# A Nanobody Against a Bacterial Carrier Domain: Anatomy of the Interface

## The starting design and how it sits

The target is a carrier domain-containing protein from Ruminococcus sp.; the chain used here may be one domain of it.

Target sequence: MTDTEKKVFDVWAEVFERDDFGIDDDFFEIGGDSMKAMKIYMRLTENIAEVNIDDFFESLTIRSIAEVIDKKYSKGDE

The binder is a nanobody, numbered sequentially along the chain rather than by an antibody scheme.

Starting design: QVQLVETGGGLVQPGGSLRLSCTASGFTFDNALMTWYRQAPGKQRELVAVIDFSGDDTNYTDSVRGRFTISRDNTKNMVYLQMNSLKPEDTAVYYCNVAFNKSWGQGTQVTVSS

The two are predicted to dock like this:
């Protein structure tokens, strides 16, 4: 896992209250719903990157949201 | 078609309070997760509060937690944001929305200035 993937994983684990999933698991298949999505979005934008909501909604896996963050929003990981 | 009308904004001194209202139509409000966002000049729109369809589950960003309260009245198809202890950094246009909807209302301007 990349550093961004680890951070996103920790947010998902906190909101789902479990950690028995992987970075390629589909958000809805592991029991995601609208409220969990919004809680994850809030924590991501507070703690990782100021992702706009449209980019977030297009990303259904930890890997995909981490890629969006690294490509468009992360700039200072030196 | 989803329609969202935000009202209640204004100019207020630091430490003051405002209550925003959102009238929603064009969807089944009782099944909808409702949100408040804000957008300060030169910044991206940020989610500040969320409330589930029953009103029992809420969440807030750290910057507003303890100061802002989201609520809803399903009999009136309305969502509210009570904003207490306002700070200059709360200055923004405030928008309500239903979850996953990509269309936005005009918003309501909140300006916190001495």
């Amino acid at each position: 896992m990349t550093d961004t993937e680890k951070k996103v994983f920790d947010v998902w684990a906190e909101v789902f209250e479990r950690d028995d999933f992987g970075i390629d698991d589909d958000f809805f298949e592991i029991g995601g719903d609208s409220m969990k999505a919004m809680k994850i979005y809030m924590r991501l934008t507070e703690n990782i990157a100021e992702v706009n909501i449209d980019d977030f909604f297009e990303s259904l896996t930890i890997r995909s949201i981490a890629e969006v963050i690294d490509k468009k929003y992360s700039k200072g990981d030196e | 078609q989803v329609q969202l009308v935000e009202t209640g904004g204004g100019l207020v001194q630091p430490g003051g309070s405002l209550r925003l209202s959102c009238t929603a139509s064009g969807f089944t409000f009782d099944n909808a997760l409702m949100t408040w966002y804000r957008q300060a000049p030169g910044k991206q729109r940020e989610l500040v509060a969320v409330i589930d369809f029953s009103g029992d589950d809420t969440n807030y960003t750290d910057s507003v937690r303890g100061r802002f309260t989201i609520s809803r009245d399903n009999t009136k198809n309305m969502v509210y944001l009570q904003m207490n202890s306002l700070k200059p950094e709360d200055t923004a246009v405030y928008y309500c929305n239903v979850a996953f909807n990509k269309s936005w209302g005009q918003g309501t301007q909140v300006t916190v200035s001495s």

Structures and binding changes alike are a computational model's predictions, not laboratory observations.

The modelled nanobody sits on a largely helical surface of the target. At its center, target residues M35, M38 and M42 form a greasy strip, flanked by the base K39. From CDR1, binder L33 packs on S34 and M35, and T35 on M38. From CDR2, V50 covers M35 and M38, N59 lies against K39 and M42, and D57 touches M35 while forming a salt bridge with K39. From CDR3, F100 packs on S34 and F57. The framework contributes too: L47 covers M38, Y41 and M42, Y37 meets I53, T61 meets M42, the Q44 side chain hydrogen-bonds to the backbone of E50, and the backbone of D62 hydrogen-bonds to E46.

Each mutant below is compared with the current lead, which at first is this starting design.

## The CDR2 face and the tip of CDR3

The first mutant combines D57->N in CDR2 with K102->Y in CDR3. D57 holds the salt bridge to target K39 and packs on M35; K102 only grazes D54 and E58. Predicted binding is weaker, and the starting design stays the current lead. The mutant's pose is too uncertain to read new contacts, but asparagine is neutral and cannot replace the salt bridge, which may be part of the cost.

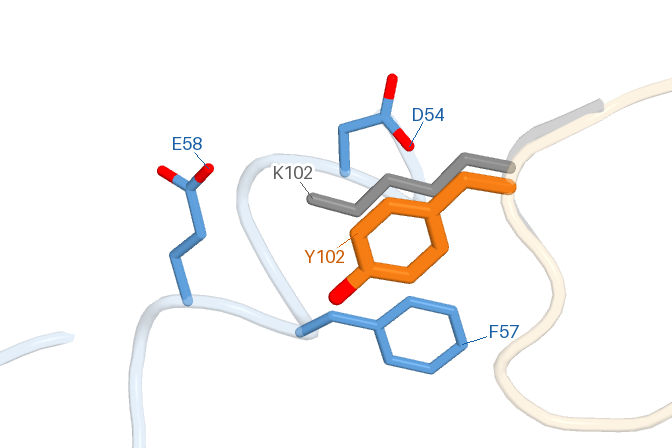
Close-up of K102->Y with target residues D54, F57 and E58; the old side chain is gray, the new one orange and the target blue. Here and below, any dashes link polar atoms that lie close in one sampled model; the discussion ignores those that don't recur across predictions.

The next mutant pairs two CDR2 changes, V50->I and D57->L. V50 packs on target M35 and M38, while D57 bonds to K39. Predicted affinity decreases sharply, so neither change is kept. No reliable contacts are available for the new residues. Leucine is uncharged, so losing the partner of K39 is again a plausible contributor, though the pair cannot be separated.

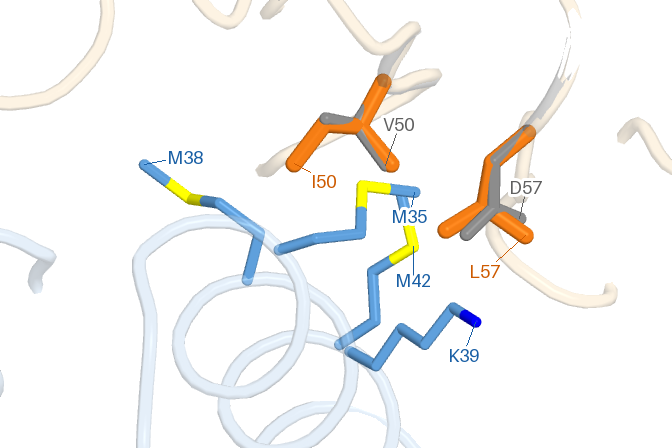
V50->I and D57->L, laid onto the earlier design's pose, near target residues M35, M38, K39 and M42.

V50->W and N59->V come together next, both in CDR2. V50 lies on M35 and M38, and N59 on K39 and M42. The pair is predicted to weaken binding, and the lead is unchanged. The model does not place the mutant securely. Tryptophan is far larger than valine and may not fit the space at position 50, but the share owed to N59->V is unknown.

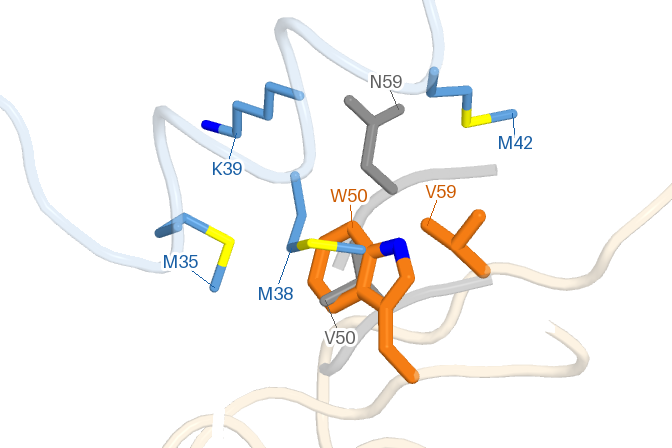
V50->W and N59->V near target residues M35, M38, K39 and M42.

Another mutant joins D57->I in CDR2 to F100->W in CDR3. The aspartate bonds to K39, and the phenylalanine packs on S34 and F57. Predicted binding is much weaker, and the starting design remains the lead. With no dependable pose, the new contacts stay unknown. Isoleucine cannot carry the charge that pairs with K39, but this result alone does not show how tryptophan fares at position 100.

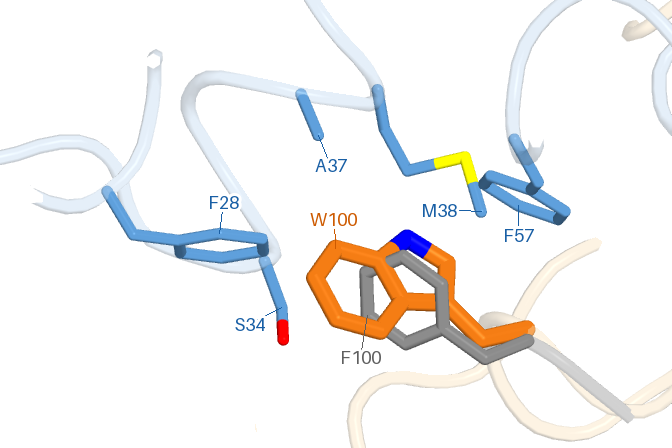
F100->W, laid onto the earlier design's pose, near target residues F28, S34, A37, M38 and F57.

The same two positions change again as D57->P and F100->Y, replacing the K39 salt bridge partner and the ring that rests on S34 and F57. Predicted affinity decreases, and both changes are dropped. The modelled interface is too unsure to interpret. Proline, too, is neutral, which fits a cost from losing the salt bridge; the effect of tyrosine's added hydroxyl cannot be isolated.

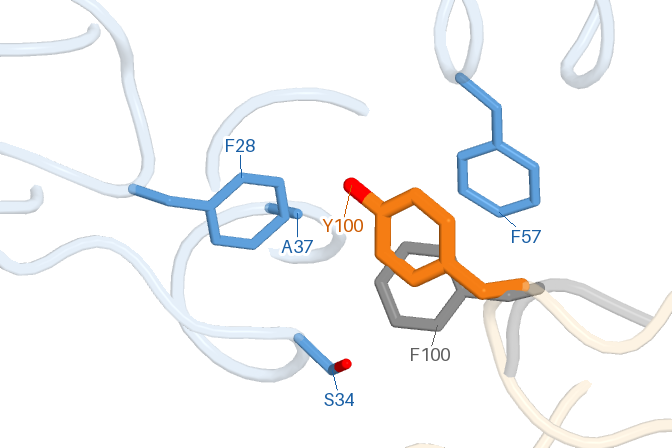
F100->Y near target residues F28, S34, A37 and F57.

## Where CDR1 meets CDR3

L33->G in CDR1 is combined with F100->L in CDR3. Both original residues pack on target S34, with L33 also reaching M35 and F100 also reaching F57. The mutant is predicted to weaken binding, leaving the lead as it was. Its contacts cannot be assigned with confidence. Glycine has no side chain to cover M35, so lost hydrophobic packing is a likely factor.

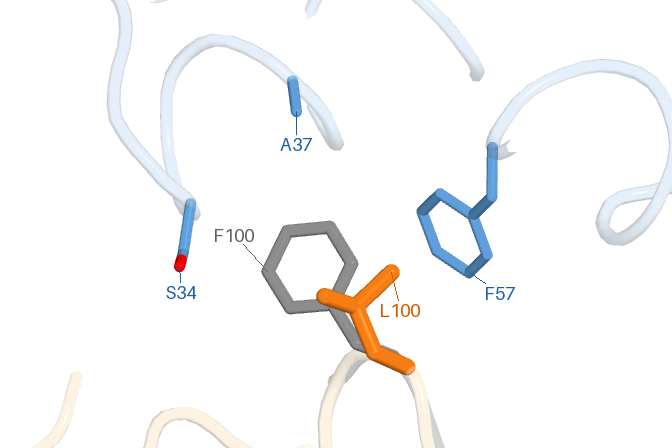
F100->L, laid onto the earlier design's pose, near target residues S34, A37 and F57.

Next, L33->V is paired with F100->W. The starting residues are the same two that meet around S34, one reaching toward M35 and the other toward F57. Predicted binding is much stronger, and this mutant becomes the current lead, carrying V33 and W100 forward. V33 keeps both contacts of the leucine. W100 packs on F28, A37 and F57 and hydrogen-bonds to S34, while neighboring A99 now packs on M38. The larger aromatic ring probably helps by covering more nonpolar surface, though the valine may contribute too.

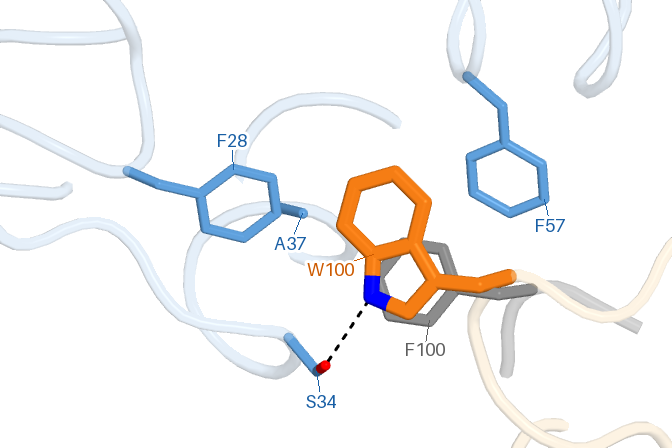
F100->W near target residues F28, S34, A37 and F57.

## The acids of CDR2, and the residues beside them

D52->R and D57->Q both remove an acid from CDR2. In the current lead, D52 packs on target M35, and D57 touches M35 and bonds to K39. Predicted affinity decreases greatly, so both acids stay. The pose gives no trustworthy new contacts. Placing arginine, and removing negative charge, close to the target's basic K39 probably works against the local electrostatics.

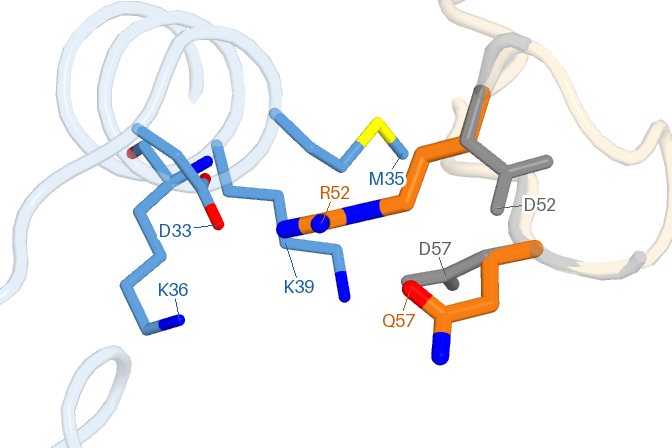
D52->R and D57->Q, laid onto the earlier design's pose, near target residues D33, M35, K36 and K39.

V33->N and W100->V return to the junction of CDR1 and CDR3. V33 packs on S34 and M35; W100 packs on F28, A37 and F57 and hydrogen-bonds to S34. Predicted binding is much weaker, and the lead holds. N33 gains a hydrogen bond to S34 and still touches M35, but V100 reaches only F57. Elsewhere, Q44 loses its hydrogen bond to the E50 backbone. The small valine likely leaves exposed what the tryptophan covered.

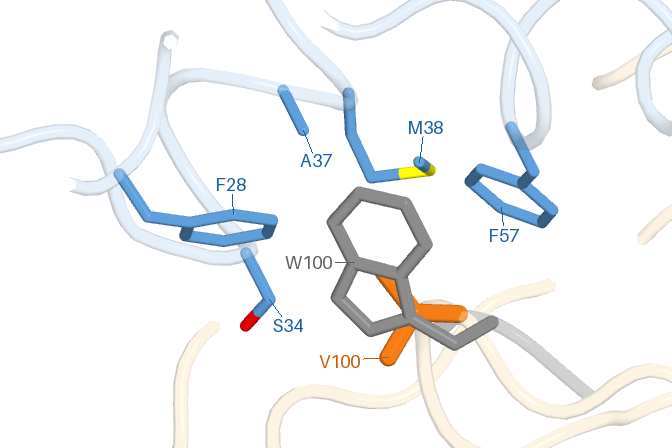
W100->V near target residues F28, S34, A37, M38 and F57.

V33->L, which restores the starting residue, comes with D52->M. In the lead, V33 packs on S34 and M35, and D52 on M35. The pair is predicted to weaken binding severely and is not adopted. No firm pose shows what the new side chains touch. Leucine is bulkier than valine and may crowd the tryptophan-bearing loop, but the methionine could equally be responsible.

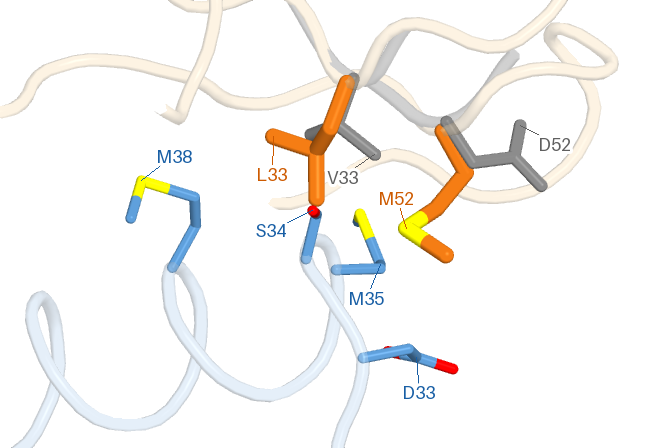
V33->L and D52->M, laid onto the earlier design's pose, near target residues D33, S34, M35 and M38.

A further mutant carries D57->E in CDR2 and A99->V in CDR3. D57 packs on M35 and bonds to K39; A99 packs on M38. Predicted binding is stronger, and E57 and V99 join V33 and W100 in the current lead. E57 preserves both contacts of the aspartate, while V99 now reaches S34, M38 and F57. V33 loses its contact with M35, and T61 its contact with E46. The added hydrophobic contact from V99 is the likelier source of the gain, but the two changes are not tested apart.

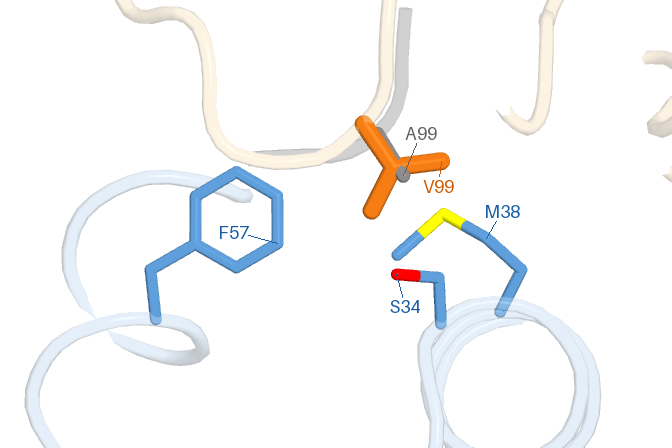
A99->V near target residues S34, M38 and F57.

## Around the methionine strip

D52->G and N59->W alter two CDR2 positions. In the current lead, D52 makes only slight contact with M35, and N59 packs on M42. Predicted affinity decreases greatly, and the lead stays put. G52 still brushes M35, but W59 gives up M42 and lies against K39 and R43 instead. The large ring probably fits poorly at this spot, with the contribution of glycine unresolved.

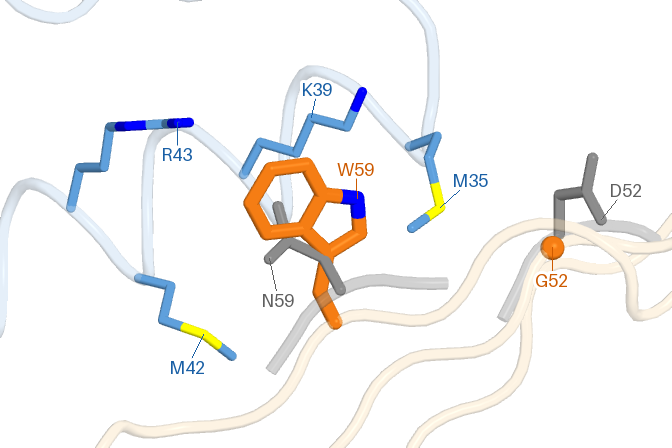
D52->G and N59->W near target residues M35, K39, M42 and R43.

T35->Q in CDR1 and K102->H in CDR3 are changed together. T35 packs on M38, and K102 now forms a salt bridge with target E58. Predicted binding is much weaker, so both originals remain. Q35 scarcely meets M38, and H102 swaps the salt bridge for a hydrogen bond to D54. Weaker contact with M38 and the lost charge pairing could both contribute.

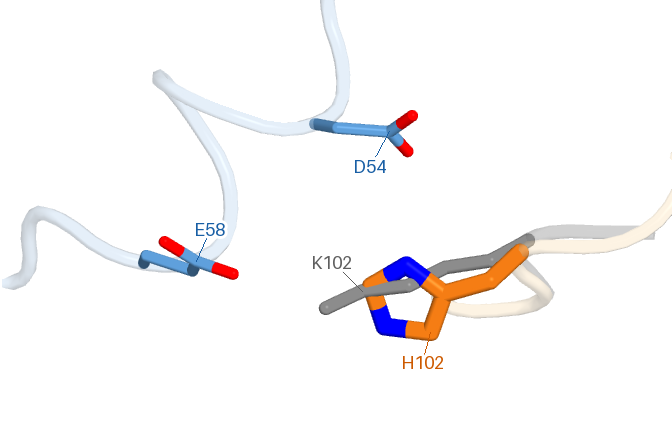
K102->H near target residues D54 and E58.

V33->A and W100->F both trim side chains near S34. V33 packs on that serine; W100 hydrogen-bonds to it and packs on F28, A37 and F57. Predicted affinity decreases, and neither change is taken up. A33 makes only light contact with S34 and M35. F100 keeps the aromatic packing and touches S34, but the hydrogen bond is gone, as expected for a side chain without a polar group. D52 gains packing on M35, which evidently does not compensate in the model.

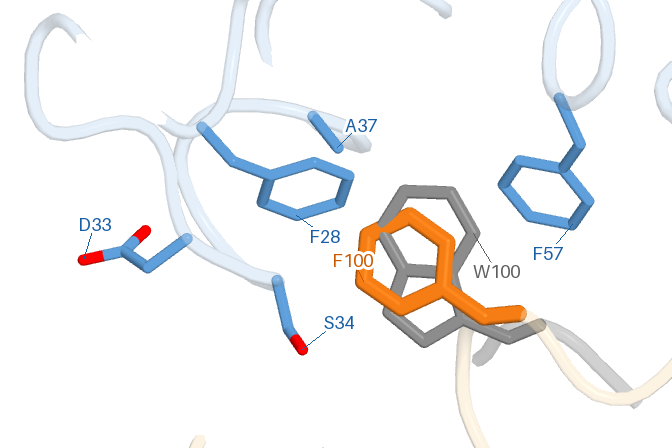
W100->F near target residues F28, D33, S34, A37 and F57.

D52->F and N59->Q revisit CDR2, where D52 grazes M35 and N59 packs on M42. The mutant is predicted to weaken binding strongly, and the lead is retained. Its new contacts cannot be determined. Replacing an acid with a bulky, neutral ring near basic K39 is a plausible problem, but the longer amide at position 59 may matter as well.

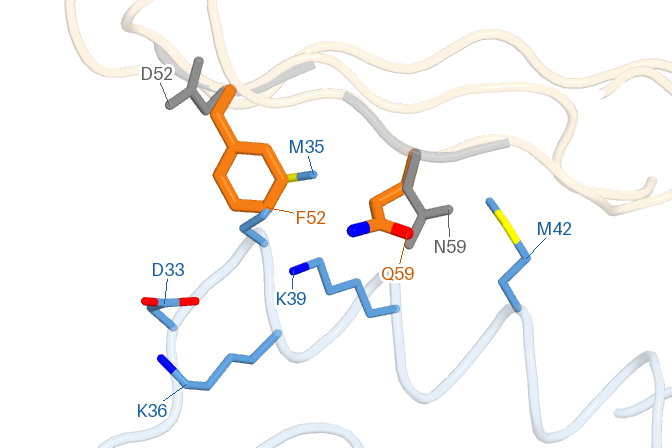
D52->F and N59->Q, laid onto the earlier design's pose, near target residues D33, M35, K36, K39 and M42.

T35->R is joined by T58->S. T35 packs on M38 from CDR1, and T58 in CDR2 lightly touches M35. Predicted binding is much weaker, and both threonines stay. The pose is too doubtful to describe. A long, charged arginine is a poor match for nonpolar M38, making it the more likely culprit of the two.

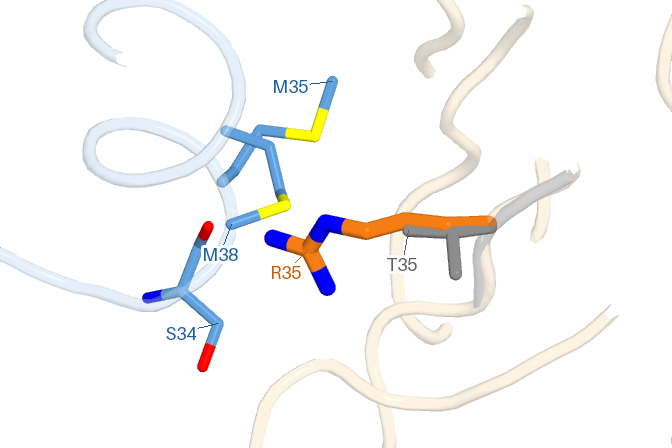
T35->R, laid onto the earlier design's pose, near target residues S34, M35 and M38.

T35->Y and N59->S come next, at positions that pack on M38 and M42 respectively. Predicted affinity decreases, and the lead is unchanged. Y35 packs on M38 and also I53, S59 keeps M42, and Y37 gains a hydrogen bond to Y41. However, Q44 loses both its hydrogen bond to the E50 backbone and its packing on N52. The larger tyrosine may disturb this neighboring framework contact, so gaining local contact is not enough here.

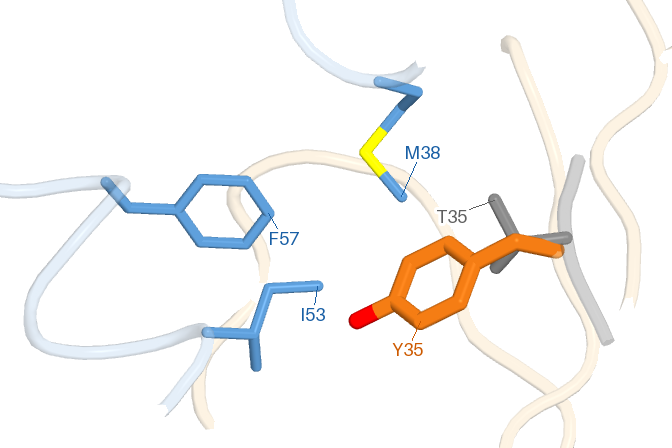
T35->Y near target residues M38, I53 and F57.

T35->W is combined with E57->S. T35 packs on M38, while E57 packs on M35 and forms the salt bridge with K39. Predicted binding is much weaker, and neither change is carried forward. The new contacts are not resolved. Serine is neutral and cannot maintain the salt bridge, although the bulk of the tryptophan may also be harmful.

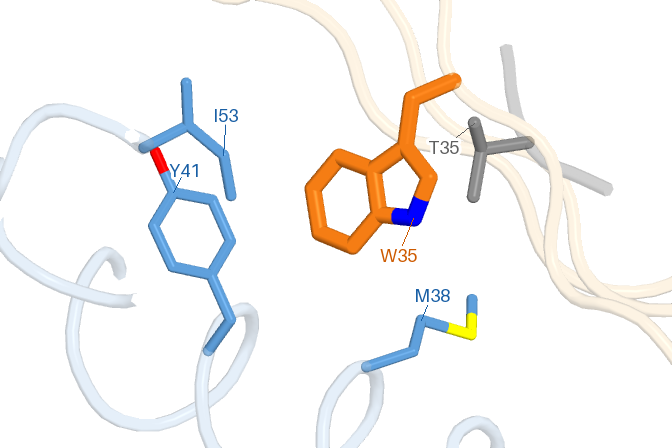
T35->W near target residues M38, Y41 and I53.

T58->D in CDR2 accompanies W100->F in CDR3. T58 only brushes M35; W100 packs on F28, A37 and F57 and hydrogen-bonds to S34. The pair is predicted to weaken binding, and the current lead stands. D58 has no lasting contact with the target. F100 again packs on F28, S34, A37 and F57 without the hydrogen bond, and V50 gains contact with M42. The missing hydrogen bond is a reasonable partial explanation.

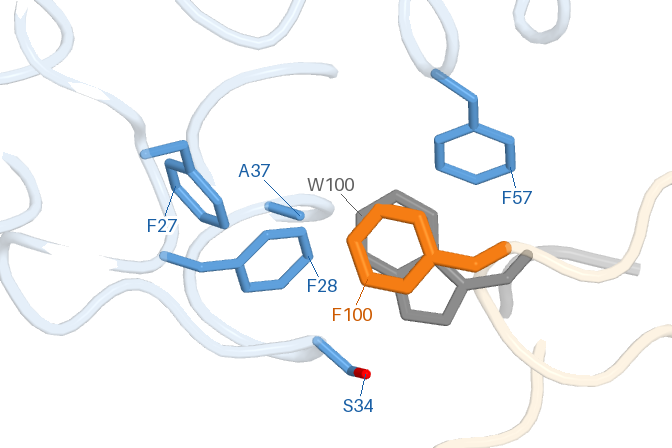
W100->F near target residues F27, F28, S34, A37 and F57.

## The assembled interface

The overall best design carries L33->V, D57->E, A99->V and F100->W. Its predicted binding is much stronger than that of the starting design, with moderate confidence in the modelled interface.

Final design: QVQLVETGGGLVQPGGSLRLSCTASGFTFDNAVMTWYRQAPGKQRELVAVIDFSGDETNYTDSVRGRFTISRDNTKNMVYLQMNSLKPEDTAVYYCNVVWNKSWGQGTQVTVSS

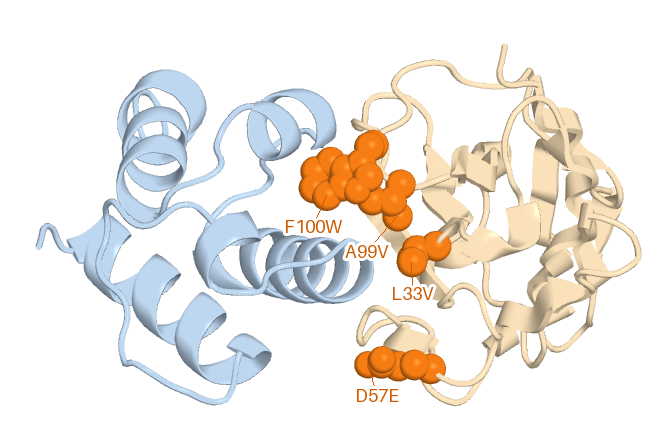
The whole final complex, with the target pale blue, the binder pale orange and the side chains that differ from the start shown as orange spheres.

## What this target wants from a binder

The predictions favor a nonpolar, aromatic CDR3 tip. Tryptophan at position 100 covers F28, A37 and F57 and hydrogen-bonds to S34; mutants that replace it with phenylalanine or valine are all predicted to bind less well. It is not sufficient alone, since the mutant pairing it with D57->I is also predicted to be much weaker. Valine at position 99 adds contact with S34, M38 and F57, though its benefit is seen only alongside D57->E.

Position 57 calls for an acid to pair with K39. Aspartate and glutamate both make that salt bridge, whereas every mutant with a neutral residue there has weaker predicted binding. Each also carries a second change, so the pattern is suggestive rather than proven. Keeping K102 opposite E58 follows the same logic of matched charge.

Along the methionine strip, the predictions favor modest side chains: valine at 33 and 50, threonine at 35 and asparagine at 59. Avoid large or charged replacements at 35, and tryptophan at 50 or 59. Smaller is not automatically better, as the mutants with glycine or alanine at 33 show. D52 is also best left alone, since every mutant that changes it is predicted to be much weaker, though always with a partner change. Finally, the framework contacts of Y37, Q44, L47, T61 and D62 deserve protection: a new side chain can gain contacts of its own while the interface beside it loses some.